Side-chain swaps in a nanobody against a PTS EIIB protein

The target is a PTS EIIB type-2 domain-containing protein from Bacilli, a member of a family involved in bacterial sugar uptake.

Target sequence: MANNKKNILFVCATGIATSTVVAEKTMDFLHENGLDADYVQTNVASLPEYDKNDADLIVATTEVPYETGIPVIRALPLITGIGADKVLDDIKKEIEK

Starting nanobody: QVQLVESGGGLVQAGGSLRLSCAASGFTSSIKSMAWYRQAPGKQRELVAAITSSGRTYYADFVKGRFTISRGNAKNTVYLQMNSLSVEDTAVYYCATLTYSHGSPNERYWGQGTQVTVSS

The predicted pose of the binder on its target:
Amino acid sequence: MANNKKNILFVCATGIATSTVVAEKTMDFLHENGLDADYVQTNVASLPEYDKNDADLIVATTEVPYETGIPVIRALPLITGIGADKVLDDIKKEIEK
Amino acid sequence: QVQLVESGGGLVQAGGSLRLSCAASGFTSSIKSMAWYRQAPGKQRELVAAITSSGRTYYADFVKGRFTISRGNAKNTVYLQMNSLSVEDTAVYYCATLTYSHGSPNERYWGQGTQVTVSS
Repeated sequence: MANNKKNILFVCATGIATSTVVAEKTMDFLHENGLDADYVQTNVASLPEYDKNDADLIVATTEVPYETGIPVIRALPLITGIGADKVLDDIKKEIEK
Repeated sequence: QVQLVESGGGLVQAGGSLRLSCAASGFTSSIKSMAWYRQAPGKQRELVAAITSSGRTYYADFVKGRFTISRGNAKNTVYLQMNSLSVEDTAVYYCATLTYSHGSPNERYWGQGTQVTVSS
């Protein structure tokens, strides 16, 4: 069976606390819309170890200064609440591709 | 049982060279990247160089072209050729791996480290 399930990297600066909130909100939204994805929580310092084929999307609460070849969505609005719907829609569109 | 065994550390004069080796065994998942990190006393562990499963390499800015990471033919061995060493390179050097399996979290494994000491 081909590996069709998408993989998301949830990224924050040094820890995983804010990426946990973002991951929970994202996965809840995807599940409410009949979608699913795998995910990994990581930090910016580890991103050079990832290749473009290791994930389909980066969802980050911080700046991502490395060119990984993986699309990046900034997801701070999922924490602040302002503009959250647009971020979730953008994530959904990436997972649906 | 997952094992990472580093070798090749030691004492060297400034301007000299060392070649570090790391052998990985006991992994059941594909290794996505192998990397070298270092930690000097009182400092945080920092990435020195990495090589991914596709062969892409990364080097920290402080390397300045002096180090070369490479992967052995069996893909379970990684090397770090360190040239033009200076006192600032003194640290414990750690081999690290990152694994990934679909449906499982990425896992990072560390070796015990090998000491590199550069004398002036």

The site spans a target strand containing D38 and V40 and a neighbouring helix and loop carrying P48, E49, Y50 and D51. Residues are numbered sequentially along each chain, not by an antibody scheme. All structures and outcomes here are computed predictions, and none comes from an experiment. Each round is compared with the baseline, the best design so far, which is initially the starting nanobody. Swaps are always in the binder.

Problem 1. Binder Y58 rests against target P48 and Y66, and binder R108 forms a salt bridge with target E49. Is Y58→A + R108→L predicted to improve or spoil binding?

Solution. It is predicted to spoil it, and the baseline stays. No reliable pose emerges. Losing the aromatic surface, the charge pairing or both may be responsible.

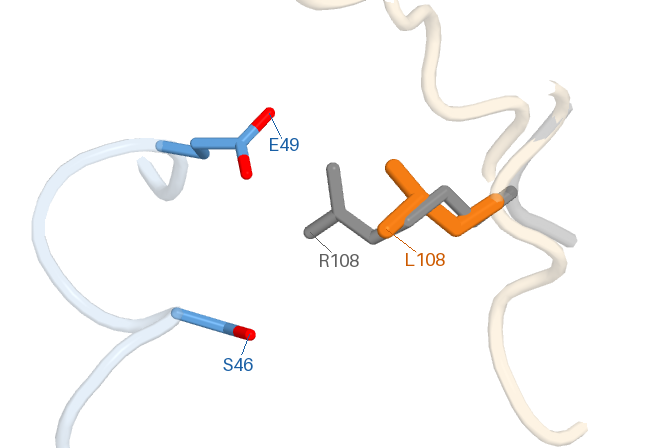
R108→L is overlaid on the baseline pose near target S46 and E49, with the old side chain gray, the new one orange and target residues blue. In every panel, a dashed line is a polar contact in that particular model; some don't hold up in repeat predictions, and the text doesn't count them.

Problem 2. Binder T52, in CDR2, touches target E49 and D51 and hydrogen-bonds to D51, while P105, in CDR3, grazes target V40. Is T52→F + P105→Y likely to strengthen binding?

Solution. No, it is expected to weaken it. The variant's placement is uncertain. Phenylalanine cannot supply threonine's hydrogen bond, and replacing proline could alter the loop, so either swap may contribute.

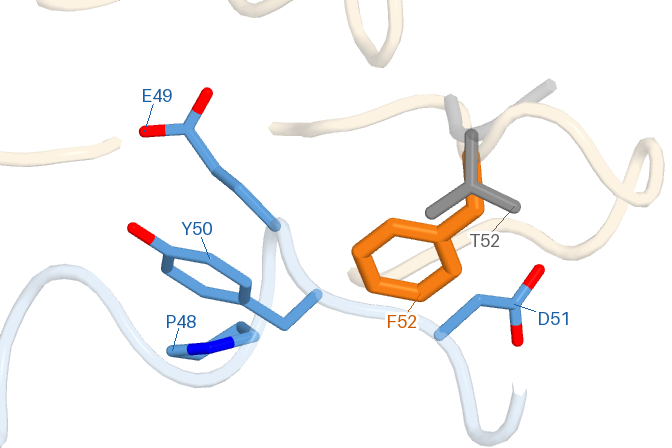
T52→F is overlaid on the baseline pose beside target P48, E49, Y50 and D51.

Problem 3. Binder A35, in CDR1, only brushes target E49. Would A35→Q make a stronger or a weaker candidate?

Solution. Weaker, by prediction. There is no dependable structure to inspect, but the space beside E49 may be too small for glutamine.

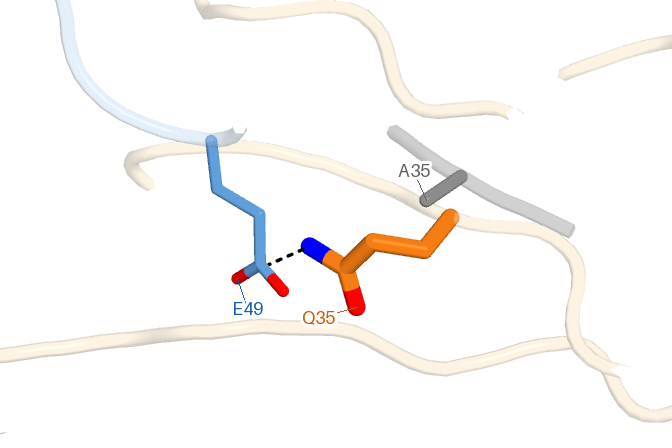
A35→Q is shown with target E49.

Problem 4. Binder S33, in CDR1, touches and hydrogen-bonds to target E49, and binder T52 lies against target E49 and D51. Does the S33→Q + T52→Y variant hold on more tightly?

Solution. Seemingly not; its predicted grip loosens, and its contacts cannot be assigned. Both swaps enlarge small side chains next to E49, which suggests crowding.

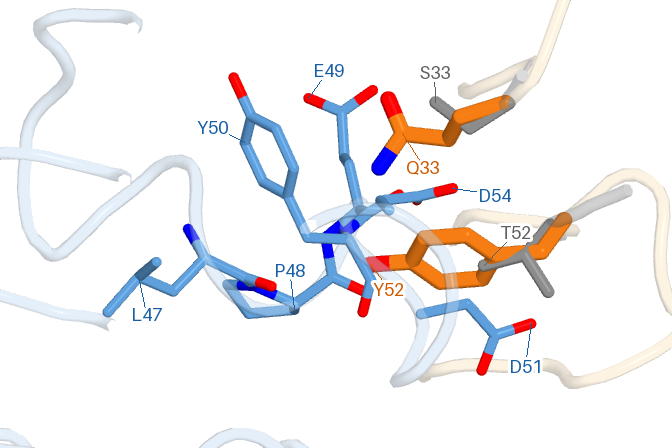
S33→Q + T52→Y is overlaid on the baseline pose near target L47 through D51 and D54.

Problem 5. Binder T52 hydrogen-bonds to target D51, and R108, in CDR3, pairs with target E49. Does T52→Y + R108→N make the binder stickier?

Solution. No, it is computed to be less sticky, with no clear binding geometry. Tyrosine may be too bulky, and neutral asparagine cannot form a salt bridge. This round does not separate the effects.

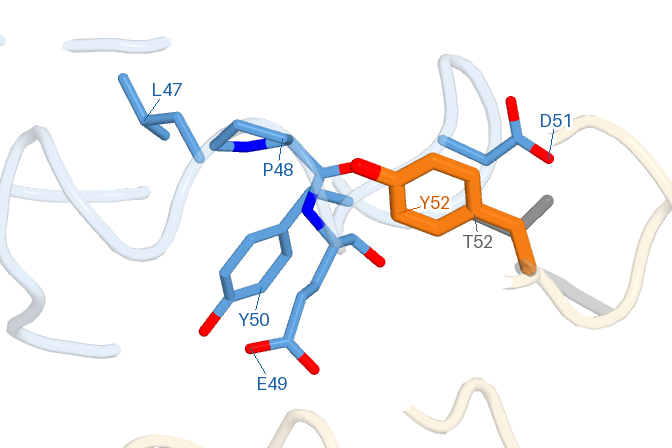
T52→Y is overlaid on the baseline pose beside target L47 through D51.

Problem 6. Binder S33 and R108 both engage target E49, by a hydrogen bond and a salt bridge respectively. Does S33→Y + R108→I tend to improve or spoil modelled binding?

Solution. It tends to spoil modelled binding, and the pose is unresolved. A large ring and a nonpolar side chain probably make poorer surroundings for the glutamate's charge.

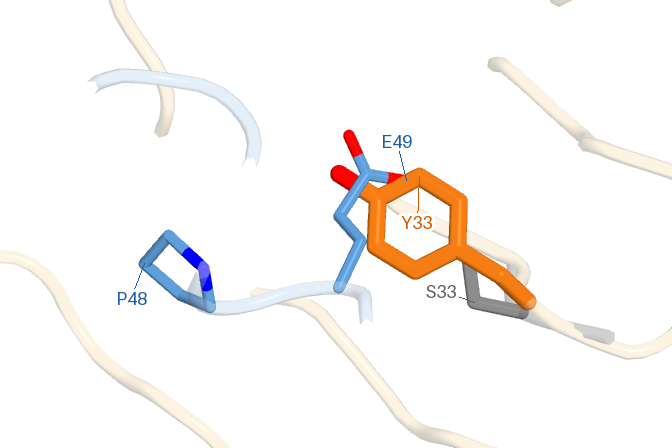
S33→Y is overlaid on the baseline pose next to target P48 and E49.

Problem 7. Binder S53, in CDR2, has no consistent contact with the target, and G103, in CDR3, just reaches target D38. Is S53→R + G103→H likely to strengthen binding?

Solution. Yes, the predicted gain is large, and both swaps enter the baseline. H103 hydrogen-bonds to target D38, lies against target Y39 and pairs backbone to backbone with it. R53 only skims target D51.

Elsewhere, binder A50 meets target E49, the backbone of binder S54 bonds to target D51, and binder Y100 trades packing against target N7 for target Y50. Binder N106 loses its packing against target V40. Firmer attachment of CDR3 along the strand is a plausible cause, though arginine's charge may also suit this acidic site, so neither swap takes sole credit.

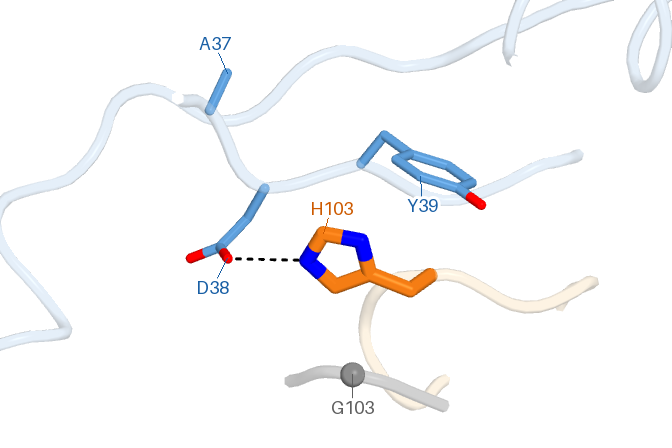
G103→H is shown with target A37, D38 and Y39, with the old binder overlaid on the new pose.

Problem 8. Binder N106, in CDR3, pairs its backbone with that of target Q41, touches target T42 and hydrogen-bonds to target T42 and Y50. Would N106→Q make a stronger or a weaker candidate?

Solution. Stronger, according to the prediction, and it becomes the baseline. Q106 keeps those contacts and adds a hydrogen bond to target S46. Glutamine carries the same amide on a chain one carbon longer, which probably lets it reach the helix.

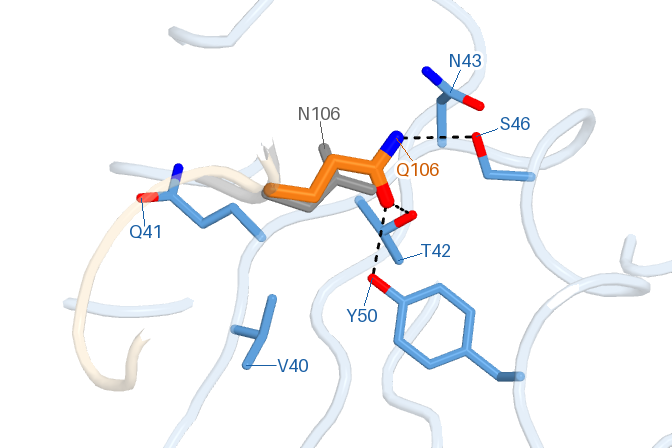
N106→Q is shown among target V40 through N43, S46 and Y50.

Problem 9. Binder S104, in CDR3, shares a backbone hydrogen bond with target Q41, while binder R108 bonds to target S46 and pairs with target E49. Does the S104→R + R108→D variant hold on more tightly?

Solution. Seemingly not; its computed grip loosens greatly, and no trustworthy pose remains. Aspartate would put a negative charge near E49, making repulsion a likely cause, although R104 may share the blame.

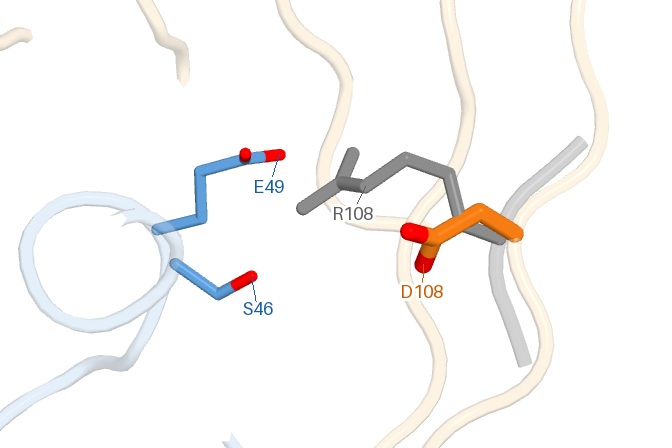
R108→D is overlaid on the baseline pose near target S46 and E49.

Problem 10. Binder H103 bonds to target D38 and lies along target Y39, and binder P105 now rests on target Q41. Does H103→N + P105→T make the binder stickier?

Solution. Yes, it is predicted to be stickier, and both swaps are carried forward. N103 retains histidine's contacts and adds a side-chain hydrogen bond to the Y39 backbone, while T105 still rests on Q41. Binder L98 gains contact with target E49, and binder Y58 leaves target Y66. A small amide may suit the strand's edge, but threonine could also help by relaxing the loop.

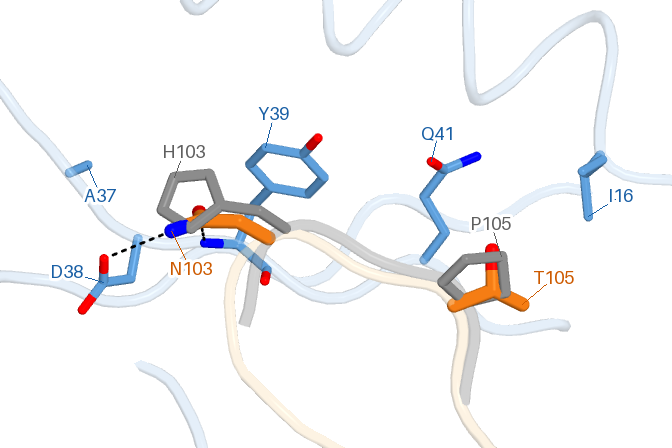
H103→N + P105→T is shown with target I16, A37, D38, Y39 and Q41.

Problem 11. Binder S33 hydrogen-bonds to target E49, and binder Y58, in CDR2, leans on target P48. Is S33→T + Y58→F expected to improve or spoil binding?

Solution. It is expected to spoil it badly, and the complex cannot be placed with confidence. The swaps only add a methyl group and remove a hydroxyl, and the baseline contacts do not explain so large a loss. Tight space at position 33 is one possibility.

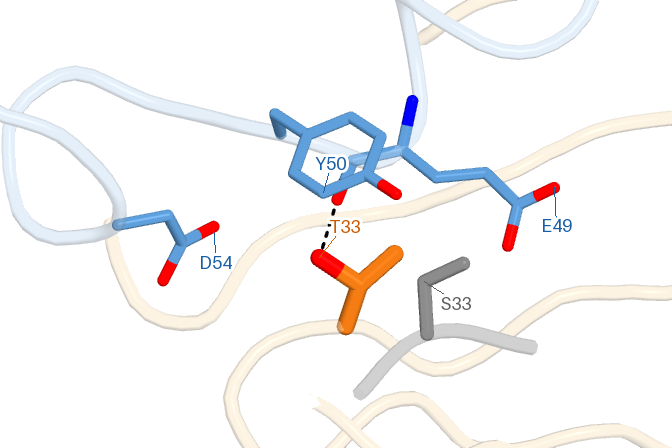
S33→T is shown with target E49, Y50 and D54.

Problem 12. Binder S33 bonds to target E49, while Y100, in CDR3, lies against target V40, Y50 and D54 and hydrogen-bonds to D54. Is S33→V + Y100→F likely to strengthen binding?

Solution. No, predicted binding is much weaker, with no settled pose. Each swap removes a hydroxyl next to an acidic target residue, so lost hydrogen bonding at either position could be the cause.

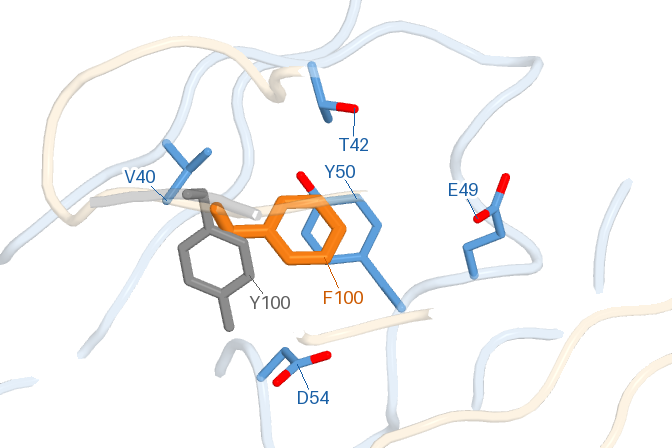
Y100→F is overlaid on the baseline pose among target V40, T42, E49, Y50 and D54.

Problem 13. Binder T52 touches target E49 and bonds to target D51, and L98, in CDR3, sits against target E49 and Y50. Would T52→H + L98→Y make a stronger or a weaker candidate?

Solution. Far weaker, as modelled. H52 touches target D51 and D54 and bonds to D54, giving up the E49 contact and the D51 hydrogen bond. Y98 keeps leucine's contacts and also bonds to D54. Binder R56 gains contact with D51 and a bond to the E49 backbone, while binder N103 loses its bond to target D38. The larger rings probably disturb a close fit, and their new bonds do not appear to compensate.

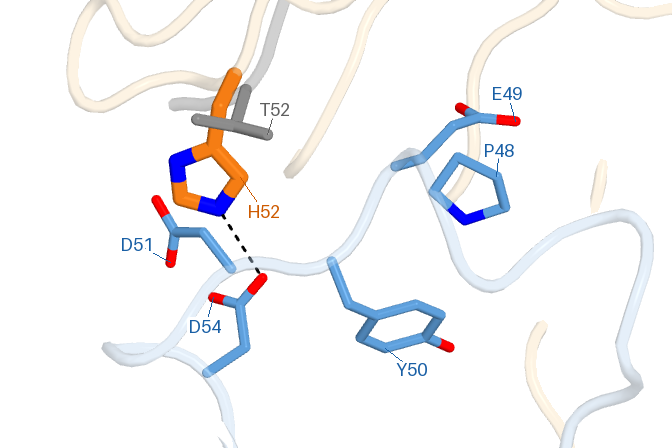
T52→H is shown beside target P48 through D51 and D54.

Problem 14. Binder T52 nestles against target E49 and D51, hydrogen-bonding to the latter. Does a variant with T52→Y alone hold on more tightly?

Solution. Seemingly not; its predicted grip loosens sharply. No reliable geometry results, but here the loss belongs to a single swap. Together with the phenylalanine and histidine variants, it suggests that a ring fits poorly where threonine's short hydroxyl side chain meets D51.

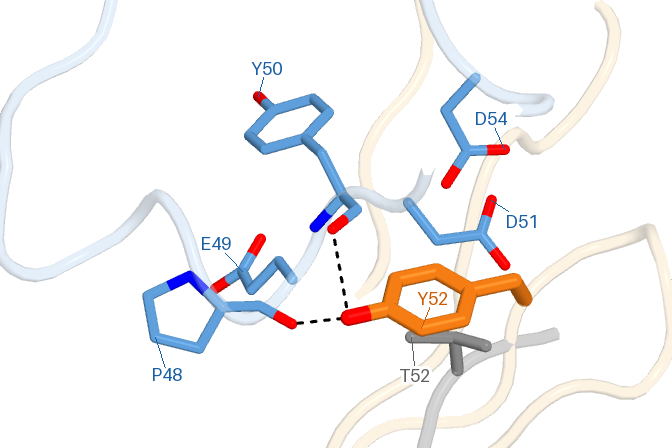
T52→Y is shown beside target P48 through D51 and D54.

Problem 15. In CDR3, binder H102 touches and hydrogen-bonds to target D38, and binder N103 bonds to target D38 and Y39. Does H102→R + N103→G make the binder stickier?

Solution. No, it is computed to be far less sticky. R102 forms a salt bridge with D38, touches target N7 and bonds to the backbone of target K5. G103 keeps only the backbone pairing with Y39, and binder L98 loses contact with target E49. Removing the asparagine side chain and loosening the loop may outweigh the new salt bridge, though arginine could carry its own cost.

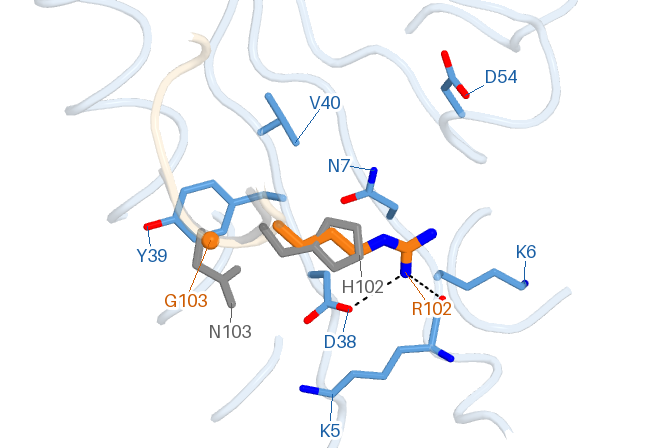
H102→R + N103→G is shown with target residues including K5, N7, D38 and Y39.

Problem 16. Binder N103 bonds to target D38 and engages the target Y39 backbone through both its side chain and its own backbone. Does N103→W tend to improve or spoil predicted binding?

Solution. It tends to spoil predicted binding. W103 keeps the D38 bond and backbone pairing and lies against both residues, and binder Y58 regains target Y66. The side-chain bond to the Y39 backbone is gone, however, and may be worth more than the extra packing.

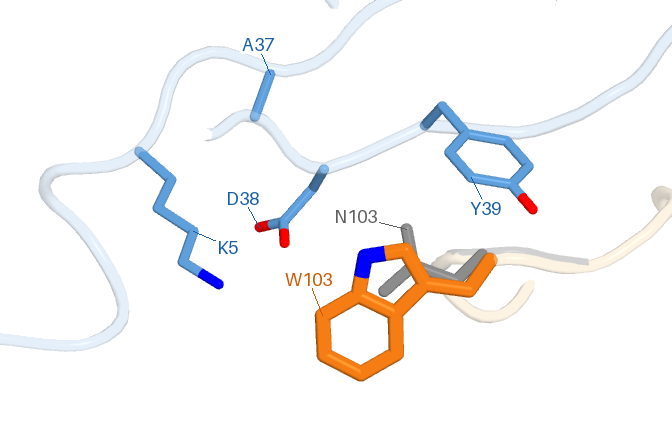
N103→W is shown with target K5, A37, D38 and Y39.

Problem 17. Binder R53 grazes target D51, and binder Y100 spans target V40, Y50 and D54. Is R53→H + Y100→E likely to strengthen binding?

Solution. No, it is expected to weaken it greatly. Neither new residue keeps a stable contact. Binder K32 now touches target Y50 and forms a salt bridge with target D54, while binder L98 parts from target E49. Likely causes are the missing tyrosine ring and a more negative binder facing an acidic surface.

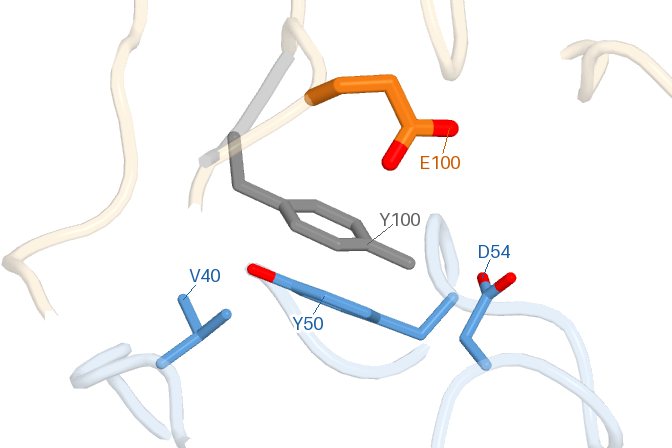
Y100→E is shown with target V40, Y50 and D54.

Problem 18. Binder A35 makes only glancing contact with target E49. Would A35→I make a stronger or a weaker candidate?

Solution. Much weaker, by prediction, with no convincing pose. Polar glutamine and nonpolar isoleucine both fare worse than alanine, which points to size as the difficulty.

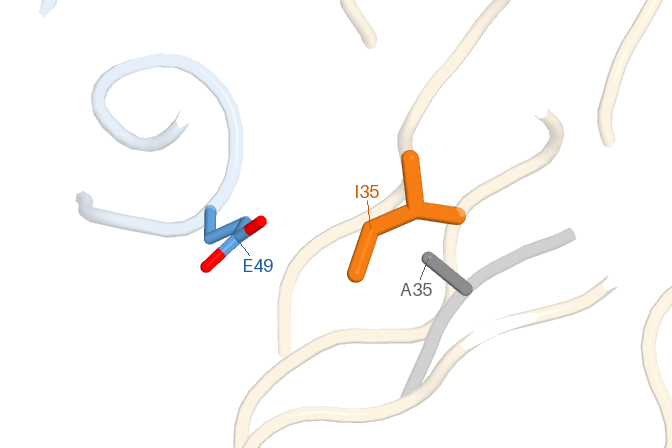
A35→I is shown with target E49.

The best design overall is the baseline set in round 10. It carries S53→R + G103→N + P105→T + N106→Q relative to the start, is predicted to bind far better, and has a confidently modelled interface.

Final sequence: QVQLVESGGGLVQAGGSLRLSCAASGFTSSIKSMAWYRQAPGKQRELVAAITRSGRTYYADFVKGRFTISRGNAKNTVYLQMNSLSVEDTAVYYCATLTYSHNSTQERYWGQGTQVTVSS

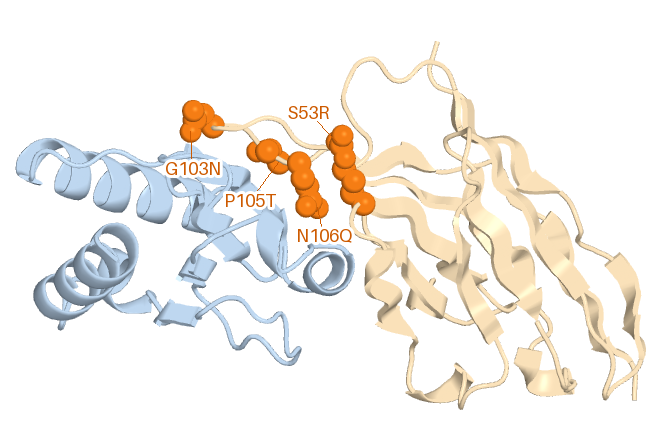
The whole final complex has the target in pale blue and the binder in pale orange, with side chains that differ from the start as orange spheres.

The predictions favor a binder that surrounds target E49 and D51 with closely fitting polar partners. Binder S33, framework Y37 and R108 offer hydroxyls and a positive charge to E49, and binder T52, S54 and R56 do the same for D51. Binder L47 and Y58 cover target P48, while binder L98 and Y100 supply nonpolar surface against target Y50, with Y100 also bonding to target D54.

They also favor a CDR3 that pairs its backbone with target Y39 and Q41, with a short amide at binder position 103 and a longer one at 106. They disfavor extra bulk at binder positions 35 and 52 and tryptophan at 103. Variants that replace binder S33, Y58, Y100 or R108 also rank lower, so those residues are best kept, although that evidence comes only from paired swaps.